Mutating a minibinder against 3-oxoacyl-[acyl-carrier-protein] reductase

The target was a bacterial 3-oxoacyl-[acyl-carrier-protein] reductase.

Target sequence: MTEQRVLVTAAASGIGREIALAFKNAGARVHAADINAEGLEQLEGITTSVTDVSDSAQVTQCVADAVEAMGGIDVLINCAGIAGPTAPFGDITPEQWNSVIGVNLLGTIAMTREVLPYLTQNETSSLIFISSLGGRFGYQNRAPYAVTKRGLIALTETLAIELGEQGVRVNAIAPGAVAGERIERVINGRAQAEGKSYEQAKAEMLGKQSLKYFTDPADIAQLCVFIASPAGKSISGATLPIDGNSASA

Starting binder sequence: GRDDDDDDEEEERDKEALEQMFDFLEQLVAQNLSPSALKEALEEGQEAFEKQYKKNGVSPEMEEKVRKVFNNFLKDVEEEEEEERRRRRRRRR

A model of the two together, with the target as the first chain:
């Protein structure tokens, strides 16, 4: 059994970086793609490509780089995405729609399409899309984001059917609210603006989920490692929430 | 009274405006963007909310609260960017 060869998009920061590091620490060969060249430079022992997934030529080059560095690809983690506008549906411009669709959906499709021949060459392969709470529930004032993240769920289910006999498992992960300094700033900002204690503001933000704590980004990364491992061999076509059992986006 | 009705309507608009802003911030944080991408999204969001507040007639007090939250958040993200640049320079030595 050779070491897994893992390509992660949006790997220079955030959840994507945690995923890339988790696979590396598990013994995988990792290739990391991101538009942020500076963030990629900080990844030790991980080969990299500077890539805007919305640009098909850059996607082609990224996959060529990954194959040259690793000799093939066993796992693709699609983590690239942008937030898009927050506005009532009628105020969202066609340009804003095109931008979000171009990255979150079409860019992810382009990367998957380019990687697919390498995934089907292996005895087993894993394809993972990073969706969101916004892909599972209605998401007020966030239509382009929600549509694209939901589209990844549809893509997951479709590709799991099409690729199963070729040994490719296809799953989505839907994170919720994630622990860290940034969510702490939101909690503190809410407490101050509303004249509430820290504990009251935090409790309100956690009110929509039954587990009353934010998700550790490292746990999201370990879920990816598990899904791609032999222990995940019967998991395909699933959207796996890791969100404390949230009732809404 | 007349002033009571106006105060209730303004309070409702202020409450809604504040909740929309924090929903935005919660959602943005959940995406785990790079510091530079987060900064850009925060600047765009602040501009959008300020425009919306003029249209919707929220109180000057609420406008100040929202501005302060955005400015504090932006300051923190700029510190994240600076820390990242310091780590990169130290690694190149």
């Amino acid at each position: 059994m050779t070491e897994q060869r893992v390509l992660v998009t949006a790997a220079a920061s955030g959840i994507g970086r945690e995923i890339a590091l988790a696979f590396k620490n598990a013994g995988a060969r990792v290739h990391a793609a991101d538009i942020n060249a500076e963030g990629l430079e900080q990844l030790e022992g991980i080969t990299t490509s500077v890539t805007d997934v919305s640009d098909s030529a850059q996607v082609t080059q990224c996959v060529a780089d990954a194959v040259e560095a690793m000799g093939g690809i066993d796992v693709l983690i699609n983590c690239a995405g942008i937030a898009g506008p927050t506005a009532p549906f009628g105020d969202i411009t066609p340009e804003q729609w095109n931008s979000v669709i171009g990255v979150n959906l079409l860019g992810t499709i382009a990367m998957t399409r380019e990687v697919l021949p390498y995934l089907t060459q292996n005895e087993t392969s894993s394809l993972i899309f990073i969706s969101s709470l916004g892909g599972r529930f209605g998401y007020q004032n966030r239509a382009p984001y929600a549509v694209t993240k939901r589209g990844l769920i549809a893509l997951t289910e479709t590709l799991a059917i099409e690729l199963g006999e070729q040994g490719v498992r296809v799953n989505a992960i839907a994170p919720g609210a994630v622990a860290g300094e940034r969510i702490e700033r939101v909690i503190n900002g809410r407490a101050q603006a509303e004249g509430k204690s820290y504990e009251q503001a935090k409790a309100e933000m956690l009110g929509k989920q039954s587990l009353k704590y934010f998700t550790d980004p490292a746990d999201i990364a370990q879920l990816c490692v598990f899904i791609a491992s032999p222990a995940g061999k019967s998991i395909s076509g699933a959207t796996l929430p890791i969100d404390g059992n949230s009732a809404s986006a | 009274g007349r002033d009571d009705d106006d105060d209730d309507e303004e309070e409702e608009r202020d409450k809604e405006a504040l909740e929309q802003m924090f929903d935005f911030l919660e959602q943005l944080v959940a995406q785990n963007l790079s510091p530079s991408a987060l900064k850009e999204a925060l600047e765009e969001g602040q501009e959008a909310f300020e425009k919306q507040y003029k249209k919707n007639g929220v109180s000057p007090e609420m406008e100040e609260k929202v501005r302060k939250v955005f400015n504090n958040f932006l300051k923190d993200v700029e510190e994240e960017e600076e820390e990242e640049r310091r780590r990169r320079r130290r690694r190149r030595r």

All structures were computed, and all effects on binding were predicted from them rather than measured.

Design 1. The binder with Asp14Asn, Leu18Ile, Glu44Gln and Asp76Glu was predicted to bind less avidly than the starting sequence, which remained the current lead. In the binder's first helix, Leu18 had rested against target Ala193 and Glu194, which isoleucine, branching closer to the backbone, only grazed. Binder Glu76 preserved the salt bridge to target Arg185, and positions 14 and 44 had no lasting contact. Poorer packing at 18 was a plausible cause, but that mutation was not tested alone.

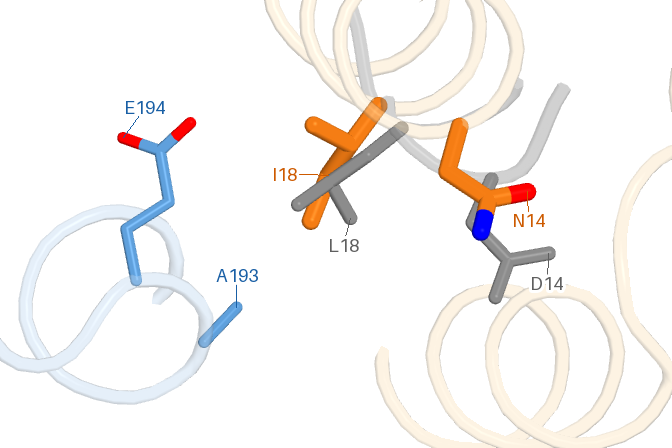
Leu18Ile and Asp14Asn are shown with target Ala193 and Glu194, with old side chains in gray, new ones in orange and target residues in blue. Only one of the repeated predictions is pictured each time, with dashes for its possible hydrogen bonds; only those that persist from model to model count as bonds in the text.

Design 2. Glu82Ala was a probable wash for predicted binding. Neither side chain at this position in the binder's third helix made steady contact with the target, so the charge presumably contributed little. The mutation was not kept.

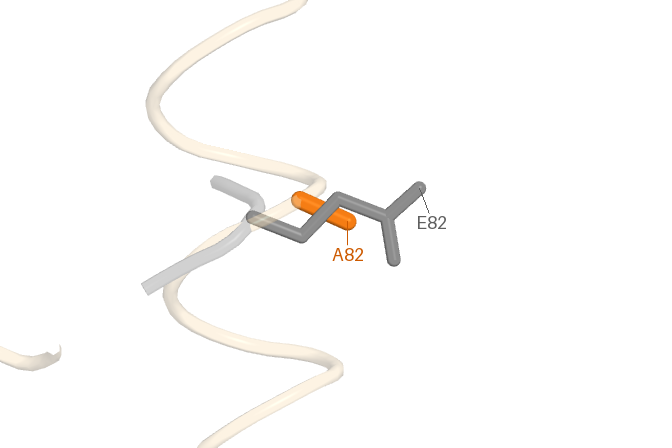
Glu82Ala is shown, with no target residue near enough to draw.

Design 3. With Ala37Glu, Ala48Val and Arg88Ser applied to the binder, binding was expected to go up. In the second helix, Glu37 brushed target Ile82 and Ala83, and Val48 brushed target Thr86 to Pro88 and Asn141, where the alanines had made no steady contact. Ser88 replaced a salt bridge to target Glu38 with a hydrogen bond. The larger side chains may have fitted the second helix better to the target's loops, although no single mutation could be credited. This design became the current lead.

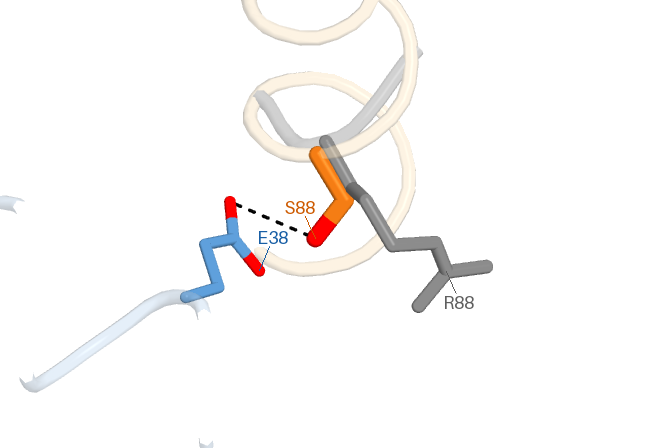
Arg88Ser is shown beside target Glu38, with the old binder superimposed on the new pose.

Design 4. When Leu33Gln, Ala41Met and Glu44Tyr were introduced into the current lead, predicted binding declined sharply. Gln33, in the loop after the binder's first helix, kept the backbone hydrogen bond to target Arg182 but lost leucine's packing against target Ala83, which Met41 now touched. Tyr44 gave up glutamate's hydrogen bond to the backbone of target Thr86. Binder Gln27 and Gln31 also lost hydrogen bonds, suggesting that the disturbance spread to the first helix. The mutations were discarded.

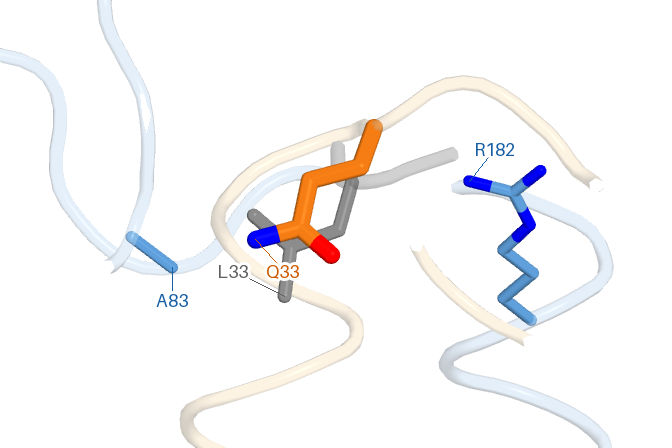
Leu33Gln is shown with target Ala83 and Arg182.

Design 5. In the Glu37Arg variant, modelled recognition of the target was poorer. Arginine packed more fully against target Ile82, but binder Leu33 left target Ala83, and the hydrogen bonds from binder Gln31 to target Arg142 and from binder Glu44 to target Thr86 disappeared. The long, positive side chain may have unsettled this region more than new bonds elsewhere could offset. Glu37 was retained.

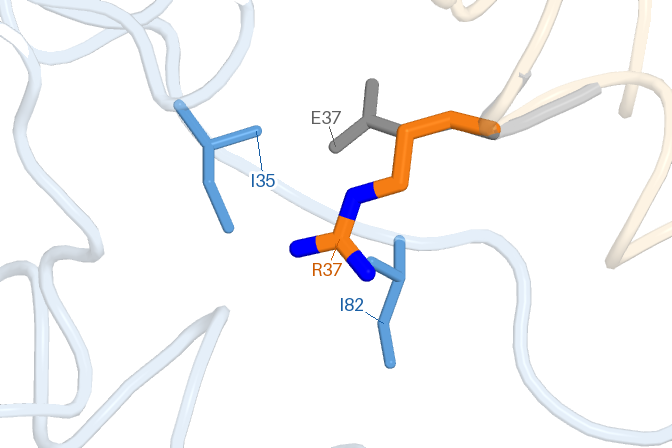
Glu37Arg is shown with target Ile35 and Ile82, with the old binder superimposed on the new pose.

Design 6. For Leu18Gln, Gln27Leu, Val29Trp and Asn32Trp, the computed change in binding was a large decrease. Leu27 still lay against target Tyr139 and Ala249 but had no side-chain amide to bond to the Ala249 backbone. Trp29 lost valine's contact with target Ile183. Trp32 reached further, to target Val178 and Pro217, and Gln18 gained a hydrogen bond to target Glu194. The missing amide or the bulk of the tryptophans may have outweighed these gains, and the current lead stood.

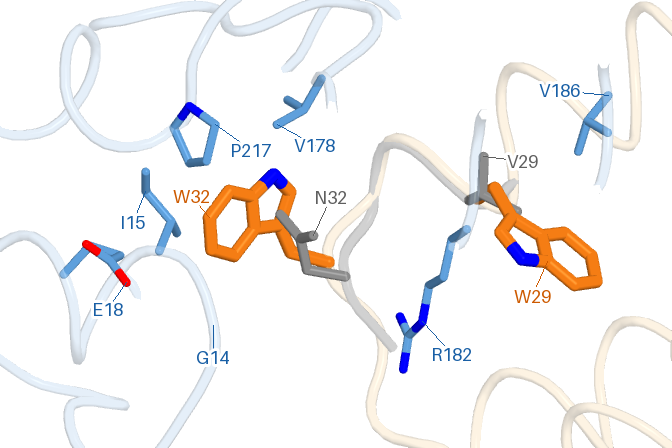
Val29Trp and Asn32Trp are shown with target Gly14, Ile15, Glu18, Val178, Arg182, Val186 and Pro217.

Design 7. The binder with Phe49Tyr was predicted to bind about as avidly as the current lead. Phenylalanine at this second-helix position had no stable contact, whereas the tyrosine hydroxyl could hydrogen-bond to target Asn141. Such a bond may gain little when it merely replaces bonds to water. The mutation was set aside.

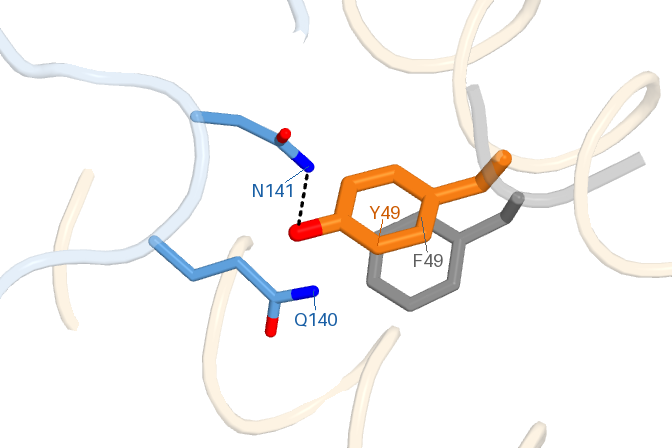
Phe49Tyr is shown with target Gln140 and Asn141.

Design 8. Leu18Met probably made no difference to predicted binding. The flexible methionine maintained leucine's packing against target Glu194 and also reached Ala193, but this extra contact apparently added little. Leucine stayed.

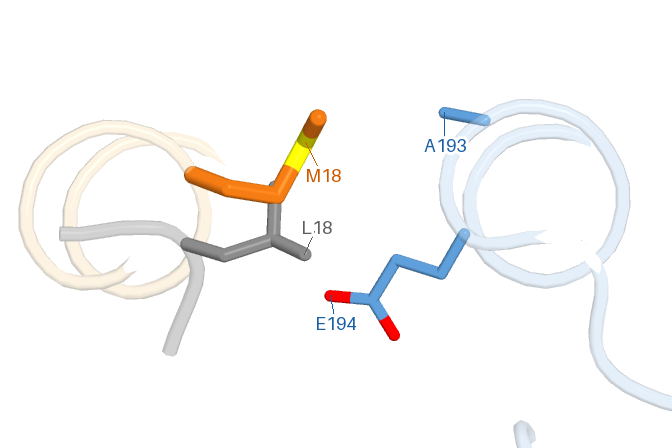
Leu18Met is shown with target Ala193 and Glu194.

Design 9. With Leu18Lys, Gln27Ile, Ala30Leu and Arg91Gln applied, binding was expected to go down steeply. Ile27, like leucine before it, lost the hydrogen bond to the backbone of target Ala249. Binder Ala30 had lightly touched target Gly176 and Ala177, whereas leucine pressed against Ala177 and Val178, possibly crowding that loop. Lys18 and Gln91 kept their predecessors' contacts, so suspicion fell on positions 27 and 30. None of the mutations was kept.

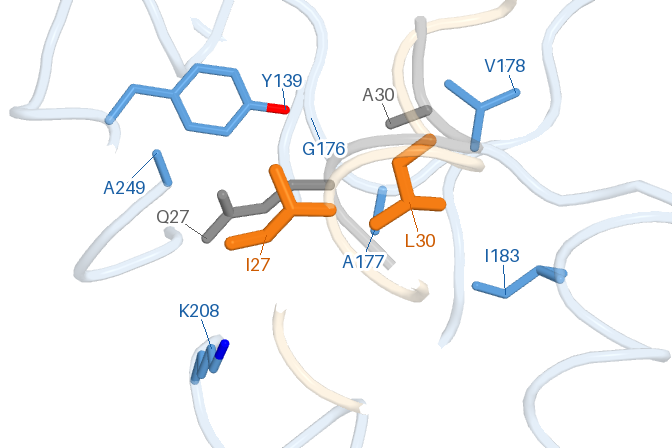
Gln27Ile and Ala30Leu are shown with target Tyr139, Gly176, Ala177, Val178, Ile183, Lys208 and Ala249.

Design 10. When Leu25Trp, Gln31Asp, Glu44Trp and Gln52Asn were introduced, predicted binding declined greatly. Asp31 formed hydrogen bonds to target Ser132, Tyr139 and Tyr145 and a salt bridge to Arg142, but enclosing a charge there may have cost more than these repaid. Trp44 lost the hydrogen bond to target Thr86, and Asn52 lost a faint contact with target Gln140 and Asn141. Trp25 stayed against target Val186, while binder Val29 left it. The causes could not be separated, and the design was dropped.

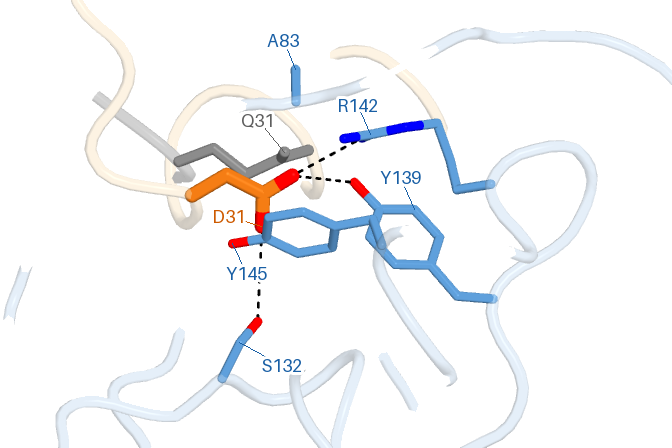
Gln31Asp is shown with target Ala83, Ser132, Tyr139, Arg142 and Tyr145.

Design 11. In the variant with Asp3Leu, Phe24Tyr, Gln31Met and Val77Thr, modelled recognition was better. Met31 exchanged glutamine's hydrogen bonds for broader packing against target Ala83, Tyr139, Arg142 and Tyr145, suggesting that this tyrosine-lined site suited a flexible, nonpolar side chain. Tyr24 kept its ring against target Thr86 and added hydrogen bonds to Thr86 and Arg142. Position 3 stayed clear of the target, and 77 only skimmed target Arg185. Positions 24 and 31 were thus the likeliest contributors, though neither was isolated. All four mutations entered the current lead.

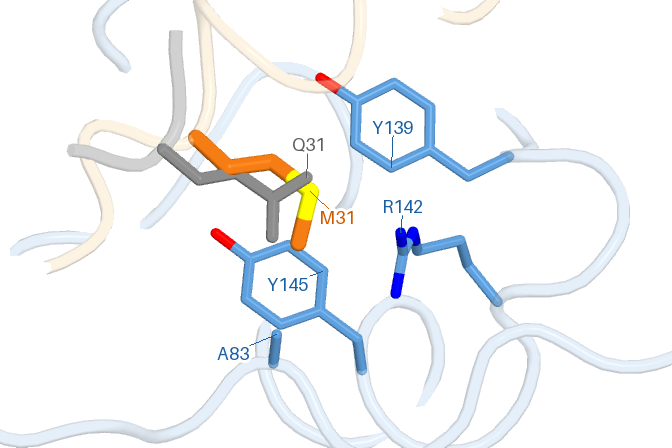
Gln31Met is shown with target Ala83, Tyr139, Arg142 and Tyr145.

Design 12. For Phe73Gln, the computed change in binding was an increase. In the binder's third helix, phenylalanine had lain against target Arg185 and Val186. Glutamine still packed against Arg185 and also hydrogen-bonded to its backbone. A slimmer, polar side chain apparently suited this edge of the target helix better than an aromatic ring. This design became the current lead.

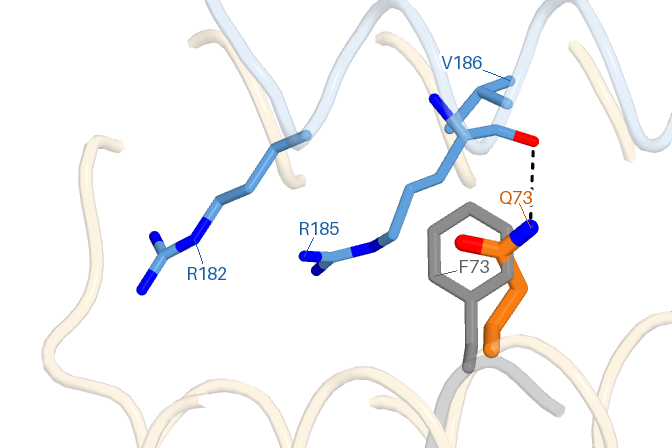
Phe73Gln is shown with target Arg182, Arg185 and Val186.

Design 13. With Phe49Tyr in this new background, the binder was predicted to bind about as avidly as the current lead. Tyrosine again added a hydrogen bond to target Asn141, and binder Val48 gained packing against target Pro88. Neither seemed to count for much, and Phe49 remained.

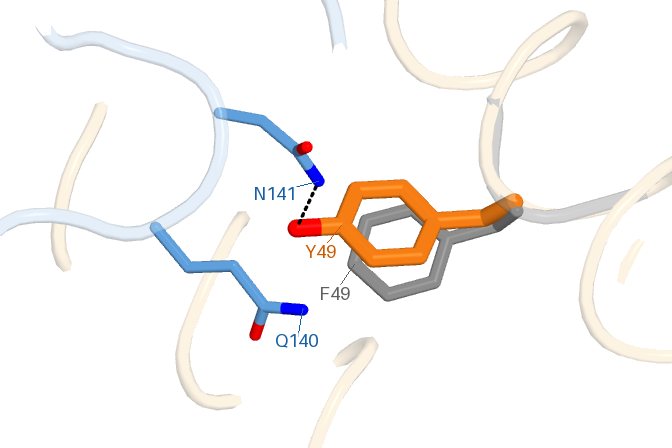
Phe49Tyr is shown beside target Gln140 and Asn141.

Design 14. Glu26Pro was a probable impairment to predicted binding. Proline kept glutamate's contact with target Met205 but traded Ala177 for Ile183 and Val186. Lacking a backbone amide hydrogen, it may have distorted the first helix. Consistent with this, binder Tyr24 lost its hydrogen bond to target Arg142, and binder Val29 and Ala30 lost packing against target Ala177 and Gly176, respectively. Glu26 was retained.

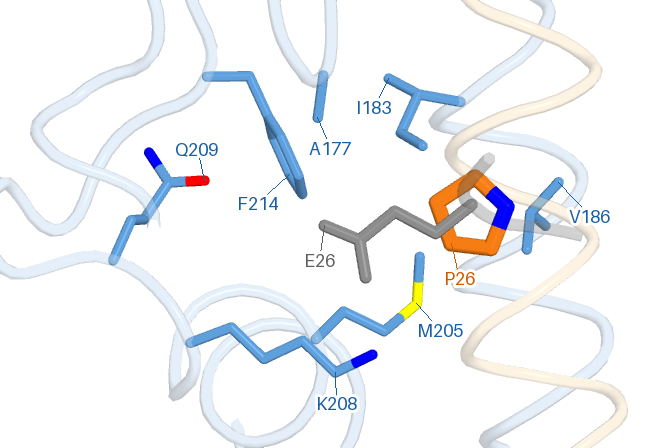
Glu26Pro is shown with target Ala177, Ile183, Val186, Met205, Lys208, Gln209 and Phe214.

Design 15. With Gln27Asn applied, binding was expected to go down sharply. Asparagine, one methylene shorter, still touched target Tyr139 and bonded to the Ala249 backbone, but no longer packed against Ala249. Binder Tyr24, Val29 and Ala30 lost the same contacts as in design 14. The shorter side chain may have held its hydrogen bond only by drawing the helix out of position. The current lead was unchanged.

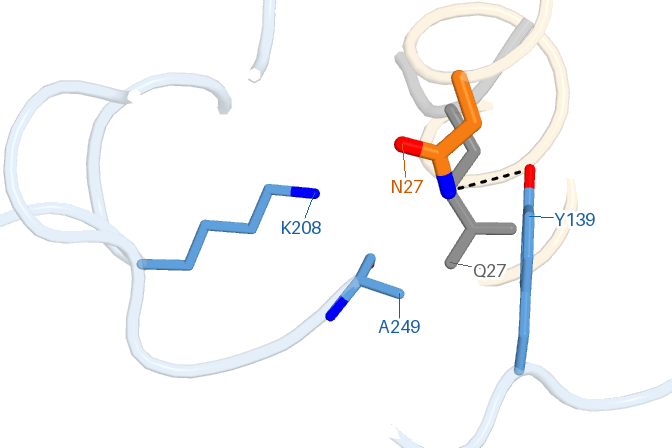
Gln27Asn is shown with target Tyr139, Lys208 and Ala249.

Design 16. When Val29Phe, Met31Trp and Pro35Tyr were introduced, predicted binding declined severely. The binder could not be placed reliably on the target, so no new contacts could explain the result. Binder Val29 and Met31 had been closely packed, and large rings may not have fitted there, while Pro35 had only grazed target Arg182. The mutations were discarded.

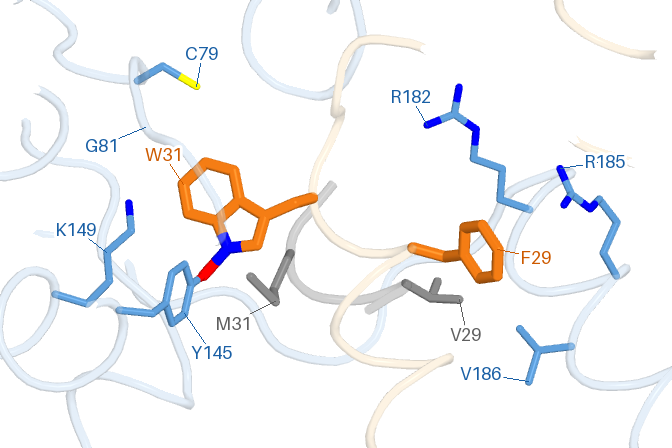
Met31Trp and Val29Phe are shown with target Cys79, Gly81, Tyr145, Lys149, Arg182, Arg185 and Val186.

Design 17. In the Leu18Met variant of the current lead, modelled recognition was essentially unchanged. As in design 8, methionine added contact with target Ala193 to that with Glu194, without evident benefit, and it was not adopted.

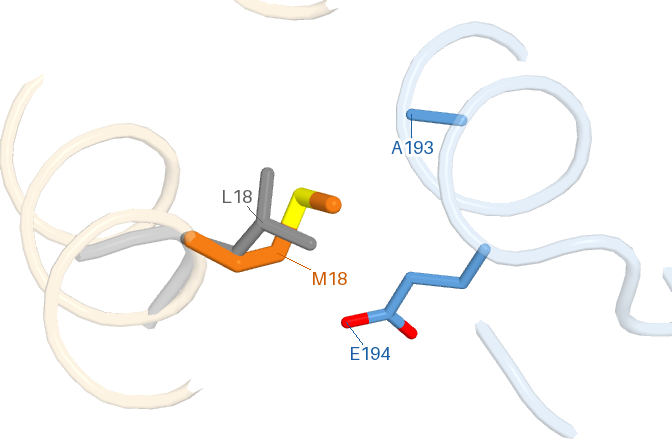
Leu18Met is shown beside target Ala193 and Glu194.

Design 12 was the best overall and was predicted to bind far better than the starting binder, with a confidently modelled interface. It carried Asp3Leu, Phe24Tyr, Gln31Met, Ala37Glu, Ala48Val, Phe73Gln, Val77Thr and Arg88Ser.

Final binder sequence: GRLDDDDDEEEERDKEALEQMFDYLEQLVAMNLSPSELKEALEEGQEVFEKQYKKNGVSPEMEEKVRKVFNNQLKDTEEEEEEERRRSRRRRR

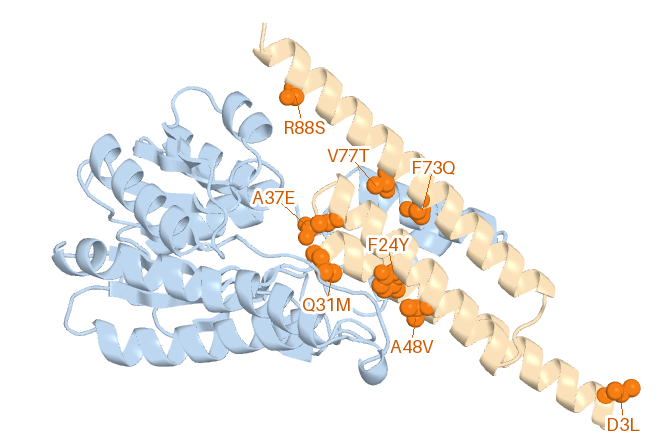
The final complex is shown with the target in pale blue, the binder in pale orange and the side chains that differ from the start as orange spheres.

The predictions favored an interface centered on the binder's first helix and the following loop. Gln27 offered both the length and the amide to engage target Ala249. Met31 among the target's tyrosines, and Tyr24 bonded to target Thr86 and Arg142, were favored as part of a group. Compact Val29 and Ala30 fitted beside target Ala177, while nonpolar Phe22, Leu25 and Leu33 covered target Gly189, Val186 and Ala83, respectively.

Around this center, the predictions favored side chains that bonded to the target's backbone: binder Glu37 to Ala83, binder Glu44 to Thr86 and, most clearly, binder Gln73 to Arg185. Complementary charges were present throughout the favored third helix, with binder Glu80 facing target Arg182 and Arg185, and binder Arg91 and Arg92 facing target glutamates, though these were never tested alone.

The predictions disfavored asparagine at binder position 27, proline at 26 and arginine at 37. Less certainly, because the mutations came in groups, they also disfavored nonpolar residues at 27, bulky ones at 29 and 30, aspartate or tryptophan at 31, and aromatic rings at 44. Extra contacts from Met18 or Tyr49 brought no predicted gain.